# Reshaping a minibinder against a Nonomuraea DUF1794 protein

The target is a DUF1794 domain-containing protein from Nonomuraea.

Target sequence: MKNSGLNWITSLGGPLVALPESLVGTWQGAVGPDEDDDPPEEETDYGKVCELSGLAAVFEHAGHAALALTDDPSPATFLPDRSLLVQRLALAGDQEILSGIGSIAGTARWEPIAGLTVTEPLVLFDSVYPGAEAPDRLRLDLPQGRYEVRAAHHEPDAASALWVTLVGLYPGSPHAG

Starting binder: PSPELIEKLYKIREAEIAFYKALKEYPYTKVRYNKLNFSEEKKKEMEEELKELAKEVEKLENEWEAAIQ

Predicted structure:
Amino acid sequence: MKNSGLNWITSLGGPLVALPESLVGTWQGAVGPDEDDDPPEEETDYGKVCELSGLAAVFEHAGHAALALTDDPSPATFLPDRSLLVQRLALAGDQEILSGIGSIAGTARWEPIAGLTVTEPLVLFDSVYPGAEAPDRLRLDLPQGRYEVRAAHHEPDAASALWVTLVGLYPGSPHAG
Amino acid sequence: PSPELIEKLYKIREAEIAFYKALKEYPYTKVRYNKLNFSEEKKKEMEEELKELAKEVEKLENEWEAAIQ
Repeated sequence: MKNSGLNWITSLGGPLVALPESLVGTWQGAVGPDEDDDPPEEETDYGKVCELSGLAAVFEHAGHAALALTDDPSPATFLPDRSLLVQRLALAGDQEILSGIGSIAGTARWEPIAGLTVTEPLVLFDSVYPGAEAPDRLRLDLPQGRYEVRAAHHEPDAASALWVTLVGLYPGSPHAG
Repeated sequence: PSPELIEKLYKIREAEIAFYKALKEYPYTKVRYNKLNFSEEKKKEMEEELKELAKEVEKLENEWEAAIQ
């Protein structure tokens, strides 16, 4: 029964975004606030997030922190036991991901992205849609708290055929270093 | 995986990126359709491009699966 399949979501070519669950309905995607206000695409919620770069980014929406998966588009899933978002950049089955990701995460070259304050679960969806209309969603059940967002990219090598971008949400570390 | 298999993964990824770039421009969603104001001729050209790119991805994925048999 366990691990019958991971829940993967993807986009229509733009970034996936994760917003606080209560704010998903405030995301307007590539449209203006009403029928009579049709701003240029670059001024929409979608257009603004399309200008972000890197493996991931933290940005502000409606006064709250949100996360964007800013690498090249690919299907993404969340591994709650690891607090880890995984983008599958090449063909790989769920079992290959589940069995191989721990070693990759343990040896990856993590880069710091930003801090992220989580006050409620985040919801991941395709940023081009108004949040209320997004066809697929992935809920990230995270305890409230301060997180350090780190990201890593692993390309296939002799040890593993996995090609993934990883975005980890790590609780703030004790200063004991 | 062998260097040859790794090279096939790179080709698949290149094809997927090309597909996603074209997909980003195509007005599949209601929000993009309403905003982009495409002619039907342009829309059909874009649909043909997307089909060709999707076929290339599928072809390369099939070659990968055959190689790992």

All structures and binding effects described here are computed, not measured.

## 1. What does Phe19Met/Asn34Asp do?

The pair gives a predicted loss against the starting binder, our first incumbent. Neither position holds a steady target contact before or after. The effect may be indirect: binder Arg32 trades its salt bridge with target Glu41 for one with Asp38, and binder Lys35 loses a hydrogen bond to target Ala30.

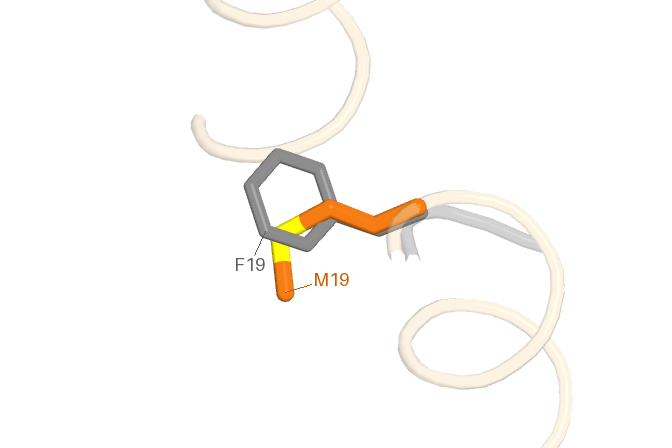
Phe19Met, with no target residue close enough to draw; close-ups show old side chains in gray, new ones in orange and target residues in blue. Each close-up shows one of several predicted models, with close polar atoms joined by dashes; the text counts only contacts that most of the models share.

## 2. How does Leu23Val/Arg32Leu fare?

It is expected to reduce affinity sharply. Binder position 23 still packs against target Leu12, but Leu32 touches only Ala30, where arginine paired with Glu41 and rested on Val128. Removing a positive charge beside an acidic surface is a plausible cause, though the changes are not separated.

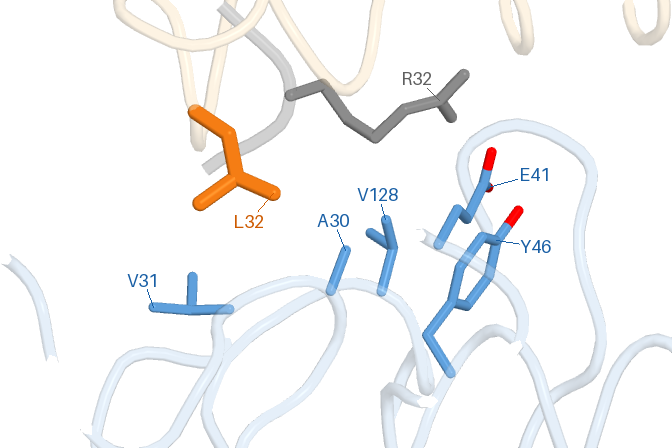
Arg32Leu with target Ala30, Glu41 and Val128.

## 3. What about Leu23Tyr?

The result is a predicted loss. Tyrosine meets target Leu12 just as leucine does, so its larger ring finds no new partner. Further along, binder Tyr28 reaches target Glu41 and Arg32 switches from Glu41 to Asp38, suggesting that the extra bulk nudges its neighbors.

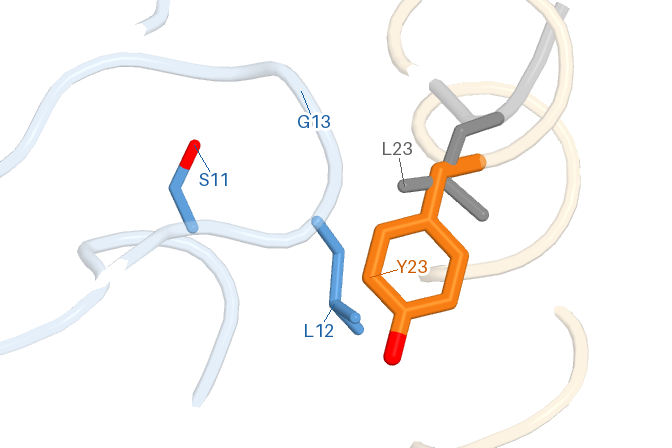
Leu23Tyr beside target Ser11, Leu12 and Gly13.

## 4. Does Arg13Asn/Val31Arg matter?

Predicted affinity is about the same, and the incumbent stays. Binder Asn13 keeps arginine's packing on target Trp163 and hydrogen-bonds to the backbone of Leu89 instead of Pro73. Binder Arg31 retains target Val31 but gives up Val128 and Pro130. Both changes may be tolerated, or they may cancel.

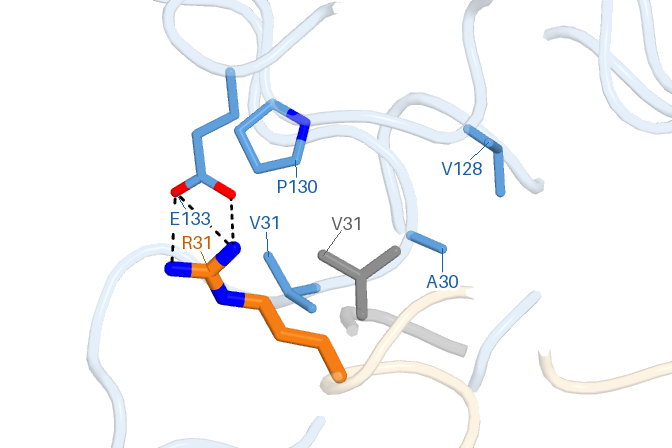
Val31Arg with target Val31, Val128, Pro130 and Glu133.

## 5. What comes of Leu5Tyr/Lys35Glu?

A large predicted gain makes this design the incumbent, and both changes carry forward. Binder Tyr5 reaches target Ala161, where leucine had no steady contact. Binder Glu35 abandons lysine's backbone hydrogen bonds and its salt bridge to target Asp38, settling against Pro130 near the like-charged Glu133.

That looks like a poor electrostatic trade, but binder Leu9 now packs on target Leu91, and Ile12 on Ala90 and Leu91. Better overall seating may explain the gain, which cannot be assigned to either change alone.

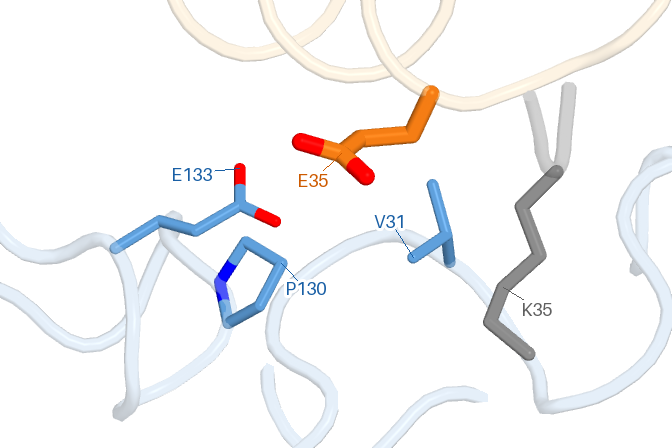
Lys35Glu near target Val31, Pro130 and Glu133, with the old binder laid onto the new pose.

## 6. What is the effect of Tyr10Leu?

It brings a large predicted loss. Leucine keeps the packing against target Trp163 but has no hydroxyl to hydrogen-bond with Glu155. The binder's Ile12 also leaves target Ala90 and Leu91. The site seems to favor tyrosine's combination of a broad ring and a polar tip.

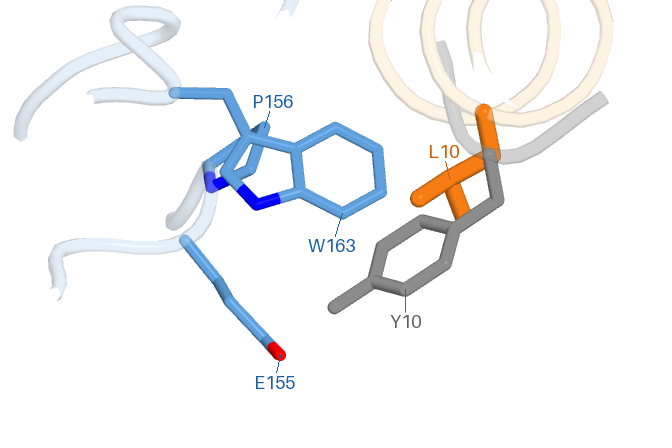
Tyr10Leu with target Glu155, Pro156 and Trp163.

## 7. Where does Asn37Met lead?

Affinity is expected to fall steeply. In the incumbent, this binder loop asparagine hydrogen-bonds to target Asp36 and pairs backbone to backbone with target Glu35. Methionine holds no steady contact. Since even the backbone bond goes, asparagine probably helps position the loop as well as offering acidic residues a polar partner.

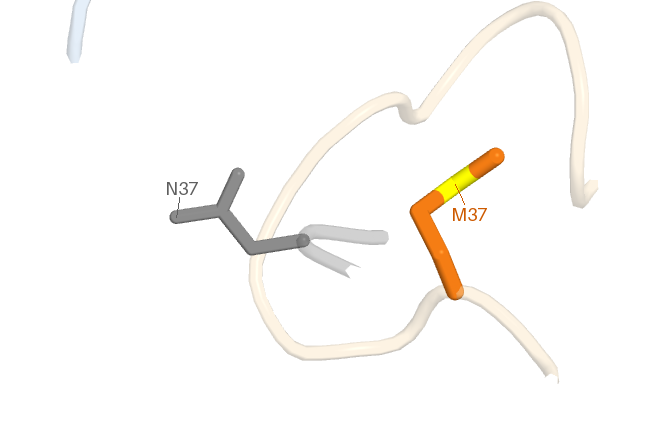
Asn37Met, with the old binder laid onto the new pose and no target residue near enough to draw.

## 8. How does Tyr20Val/Leu36Phe perform?

This design takes a heavy predicted loss. Binder Val20 keeps target Pro73 but no longer reaches Thr10. Phe36 spreads beyond leucine's partners, target Val31, Glu35 and Asp38, onto Gly32, Asp34 and Asp37. Covering carboxylates with a nonpolar ring can cost them hydration, although the smaller residue at 20 could equally be responsible.

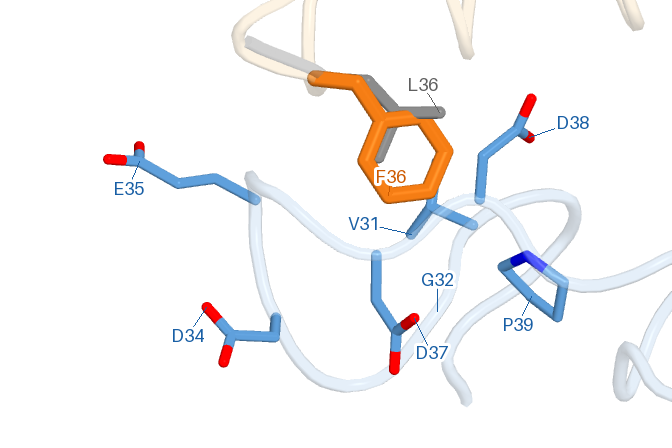
Leu36Phe with target Val31, Asp34, Glu35, Asp37 and Asp38.

## 9. What happens with Ile12Leu?

The swap is expected to reduce affinity greatly. Isoleucine packs on target Ala90 and Leu91, whereas leucine only grazes Leu91. The pose shifts, and binder Glu16 loses its hydrogen bond to the target's Ala90 backbone. These side chains are isomers, so the branch position likely matters to the fit.

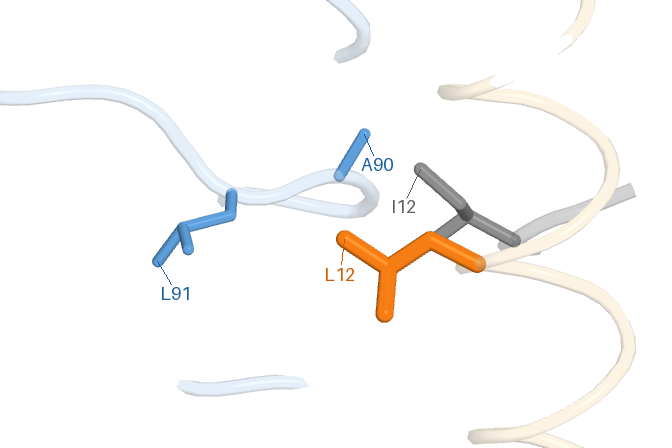
Ile12Leu beside target Ala90 and Leu91.

## 10. And Glu16Trp?

The outcome is a large predicted loss. Tryptophan replaces the hydrogen bond to target Ala90 with broad packing over Ser74, Pro75 and Arg88 through Leu91. Meanwhile, binder Pro1 and Ile6 lose target Ser160 and Asp157, respectively. The bulky ring may lever the start of the helix away.

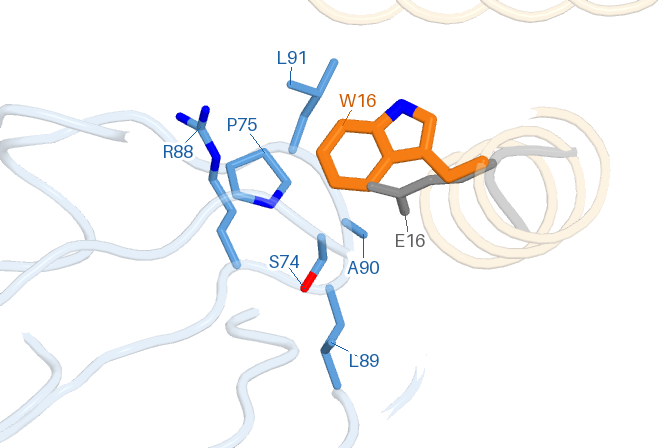
Glu16Trp with target Ser74, Pro75 and Arg88 through Leu91.

## 11. What does Leu36Ala change?

It is expected to reduce affinity. Alanine only brushes target Val31 and Glu35 and no longer reaches Asp38, all of which leucine packs against. A methyl group is probably too small to seat this binder loop on the target.

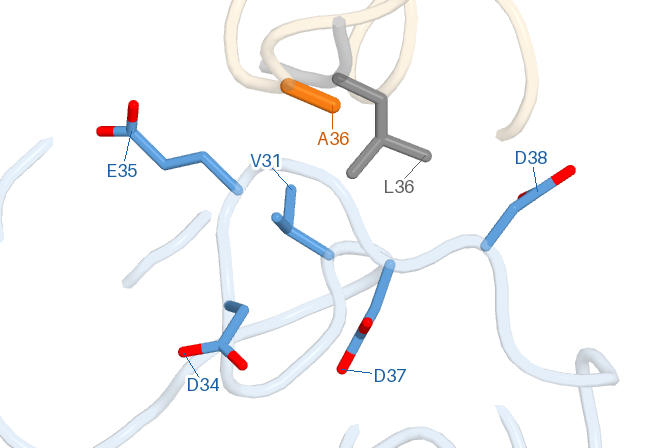
Leu36Ala near target Val31, Glu35 and Asp38.

## 12. How about Tyr20His/Asn37Tyr?

Together they produce a large predicted loss. Binder His20 keeps target Pro73 and exchanges Thr10 for Gly13. Tyr37 merely skims target Glu35, Asp36 and Asp37, without asparagine's hydrogen bonds. That echoes Asn37Met, though histidine may share the cost.

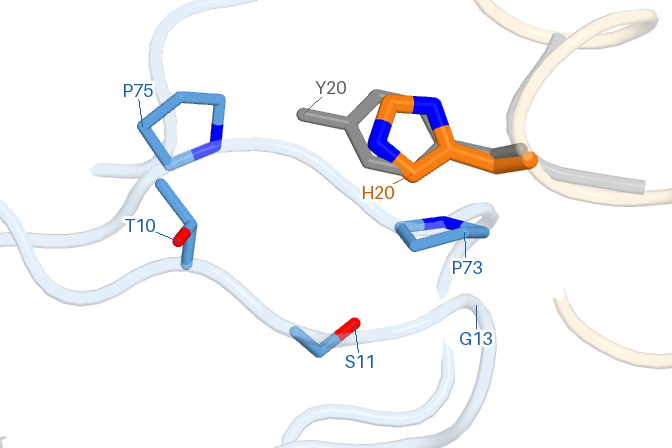
Tyr20His with target Thr10, Gly13 and Pro73.

## 13. What follows from Pro1Arg/Tyr20Met?

The predicted loss is large, and the binder can no longer be placed reliably. In the incumbent, Pro1 rests on target Ala158, Ser160 and Ala161, and Tyr20 on Thr10 and Pro73. Altering these separated footholds together may loosen the helix, but the new contacts are too uncertain to interpret.

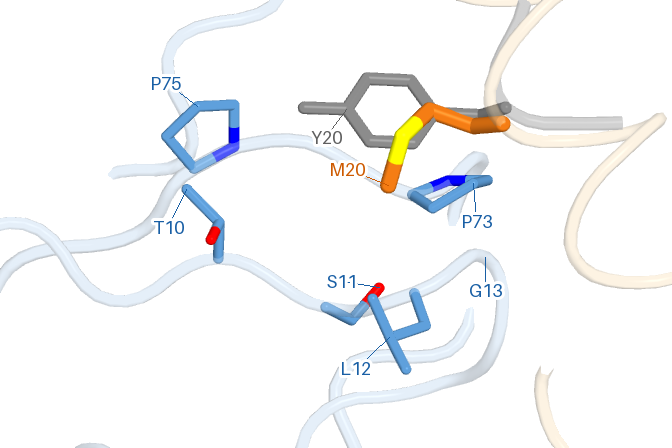
Tyr20Met near target Thr10, Gly13 and Pro73.

## 14. What does Lys24Arg bring?

Affinity is expected to drop substantially. Arginine keeps lysine's contact with target Gly13, adds Cys50 and hydrogen-bonds to Tyr46. Farther away, the binder's Leu9, Ile12 and Glu16 lose contacts with target Ala90 and Leu91. The attractive local additions may come at the expense of the helix's overall seating.

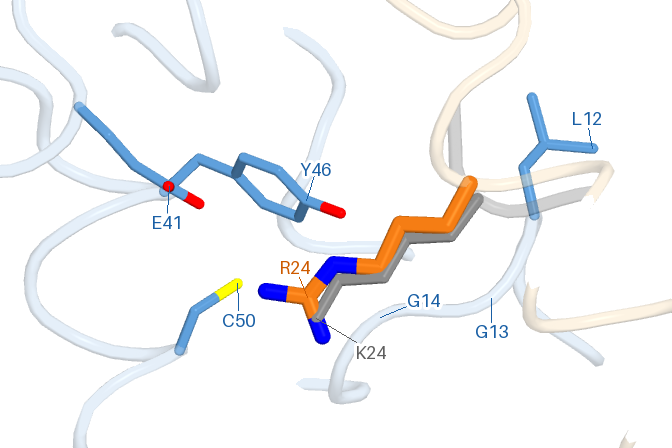
Lys24Arg with target Gly13, Tyr46 and Cys50.

## 15. How does Lys24Ile compare?

It too gives a large predicted loss against the incumbent. Isoleucine still touches target Gly13, while binder Leu9 and Ile12 lose packing at target Ala90 and Leu91. Because arginine also fares poorly, charge alone cannot explain the preference for lysine. Its slender, flexible shape may matter.

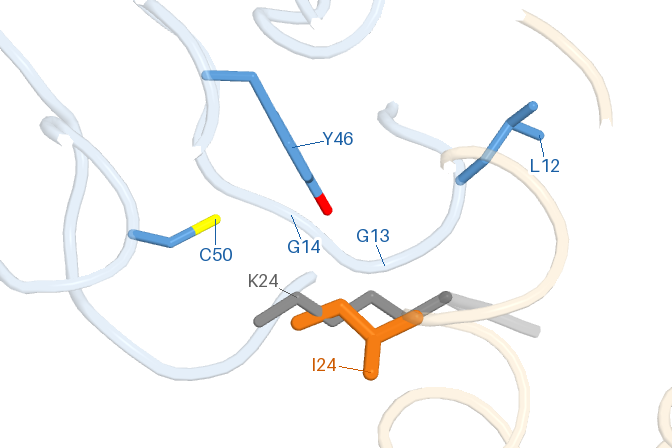
Lys24Ile beside target Leu12, Gly13 and Gly14.

## 16. What results from Phe38Tyr?

Adding this hydroxyl is expected to reduce affinity sharply. Phenylalanine packs on target Asp38, but tyrosine keeps no steady contact, and binder Pro27 leaves target Val128. The hydroxyl may reposition the binder loop, though the contacts do not show how.

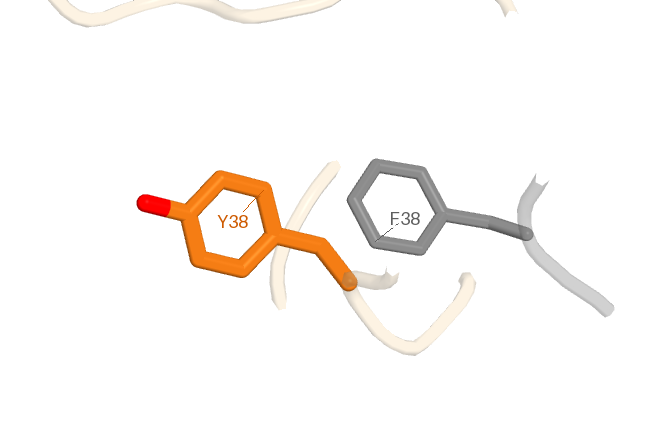
Phe38Tyr, with the old binder laid onto the new pose and no target residue within drawing range.

## 17. What does Pro27Ser do?

It yields a predicted gain and joins the incumbent. Proline packs on target Leu12 and Val128. Serine gives up Val128, keeps Leu12 and adds a hydrogen bond to its backbone, something proline cannot donate. Binder Arg13 also gains bonds to the backbone of target Asp72 and Pro73.

These polar contacts plausibly outweigh the packing lost by binder Tyr5 at target Ala161, and by Leu9 at Ala161 and Leu91. The Leu91 contact, lost in many weaker-predicted designs, thus appears dispensable here.

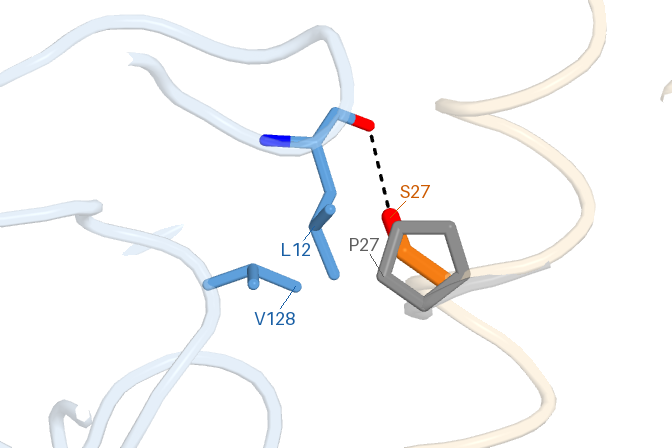
Pro27Ser with target Leu12 and Val128.

## 18. How does Leu9Phe/Glu16Tyr turn out?

It gives a predicted loss against the Ser27 incumbent. Binder Phe9 adds target Ala161 to leucine's contacts with Pro156 and Trp163. Tyr16 hydrogen-bonds to the target's Pro73 backbone, where glutamate only grazed Pro75 and Leu89. Binder Arg13 loses its backbone bonds to target Asp72 and Pro73, forming a salt bridge with Asp72 instead. Tyr16 may be displacing it, but neither change is isolated.

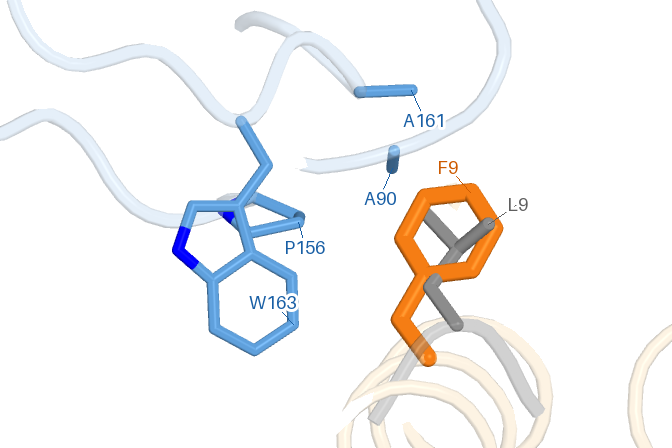
Leu9Phe with target Pro156, Ala161 and Trp163.

## What this target wants from a binder

The best design carries Leu5Tyr/Pro27Ser/Lys35Glu, with a confidently modelled interface and a large predicted gain over the start.

Final binder: PSPEYIEKLYKIREAEIAFYKALKEYSYTKVRYNELNFSEEKKKEMEEELKELAKEVEKLENEWEAAIQ

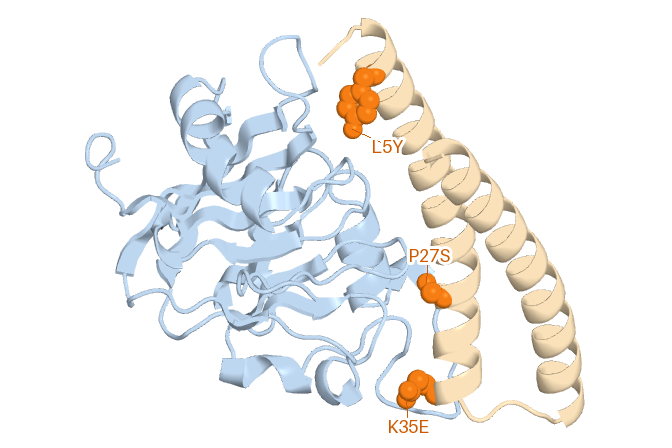
The final complex, with the target in pale blue, the binder in pale orange and side chains that differ from the start as orange spheres.

The predictions favor a long first helix anchored at several points. Near its start, binder Pro1, Ile6 and Leu9 supply nonpolar packing along the target's 156–163 stretch, and Tyr10 offers a ring to Trp163 and a hydroxyl to Glu155. Position 13 suits a donor that can bond to the target backbone. Isoleucine is preferred to leucine at 12.

Around target Leu12 and Gly13, the predictions favor leucine at binder position 23, lysine at 24 and a small hydrogen-bond donor, serine, at 27. Tyr20 seems worth keeping, although it is only ever replaced alongside another change.

At the target's acidic loop, the favored binder residues are a positive Arg32, a medium-sized nonpolar Leu36, a polar Asn37 and a hydroxyl-free Phe38. Tyr5 and Glu35 are supported only as a pair.

The predictions argue against large aromatics at binder position 16, bulky replacements for Asn37 and shrinking Leu36. Above all, they discourage adding local contacts that unsettle the rest of the interface.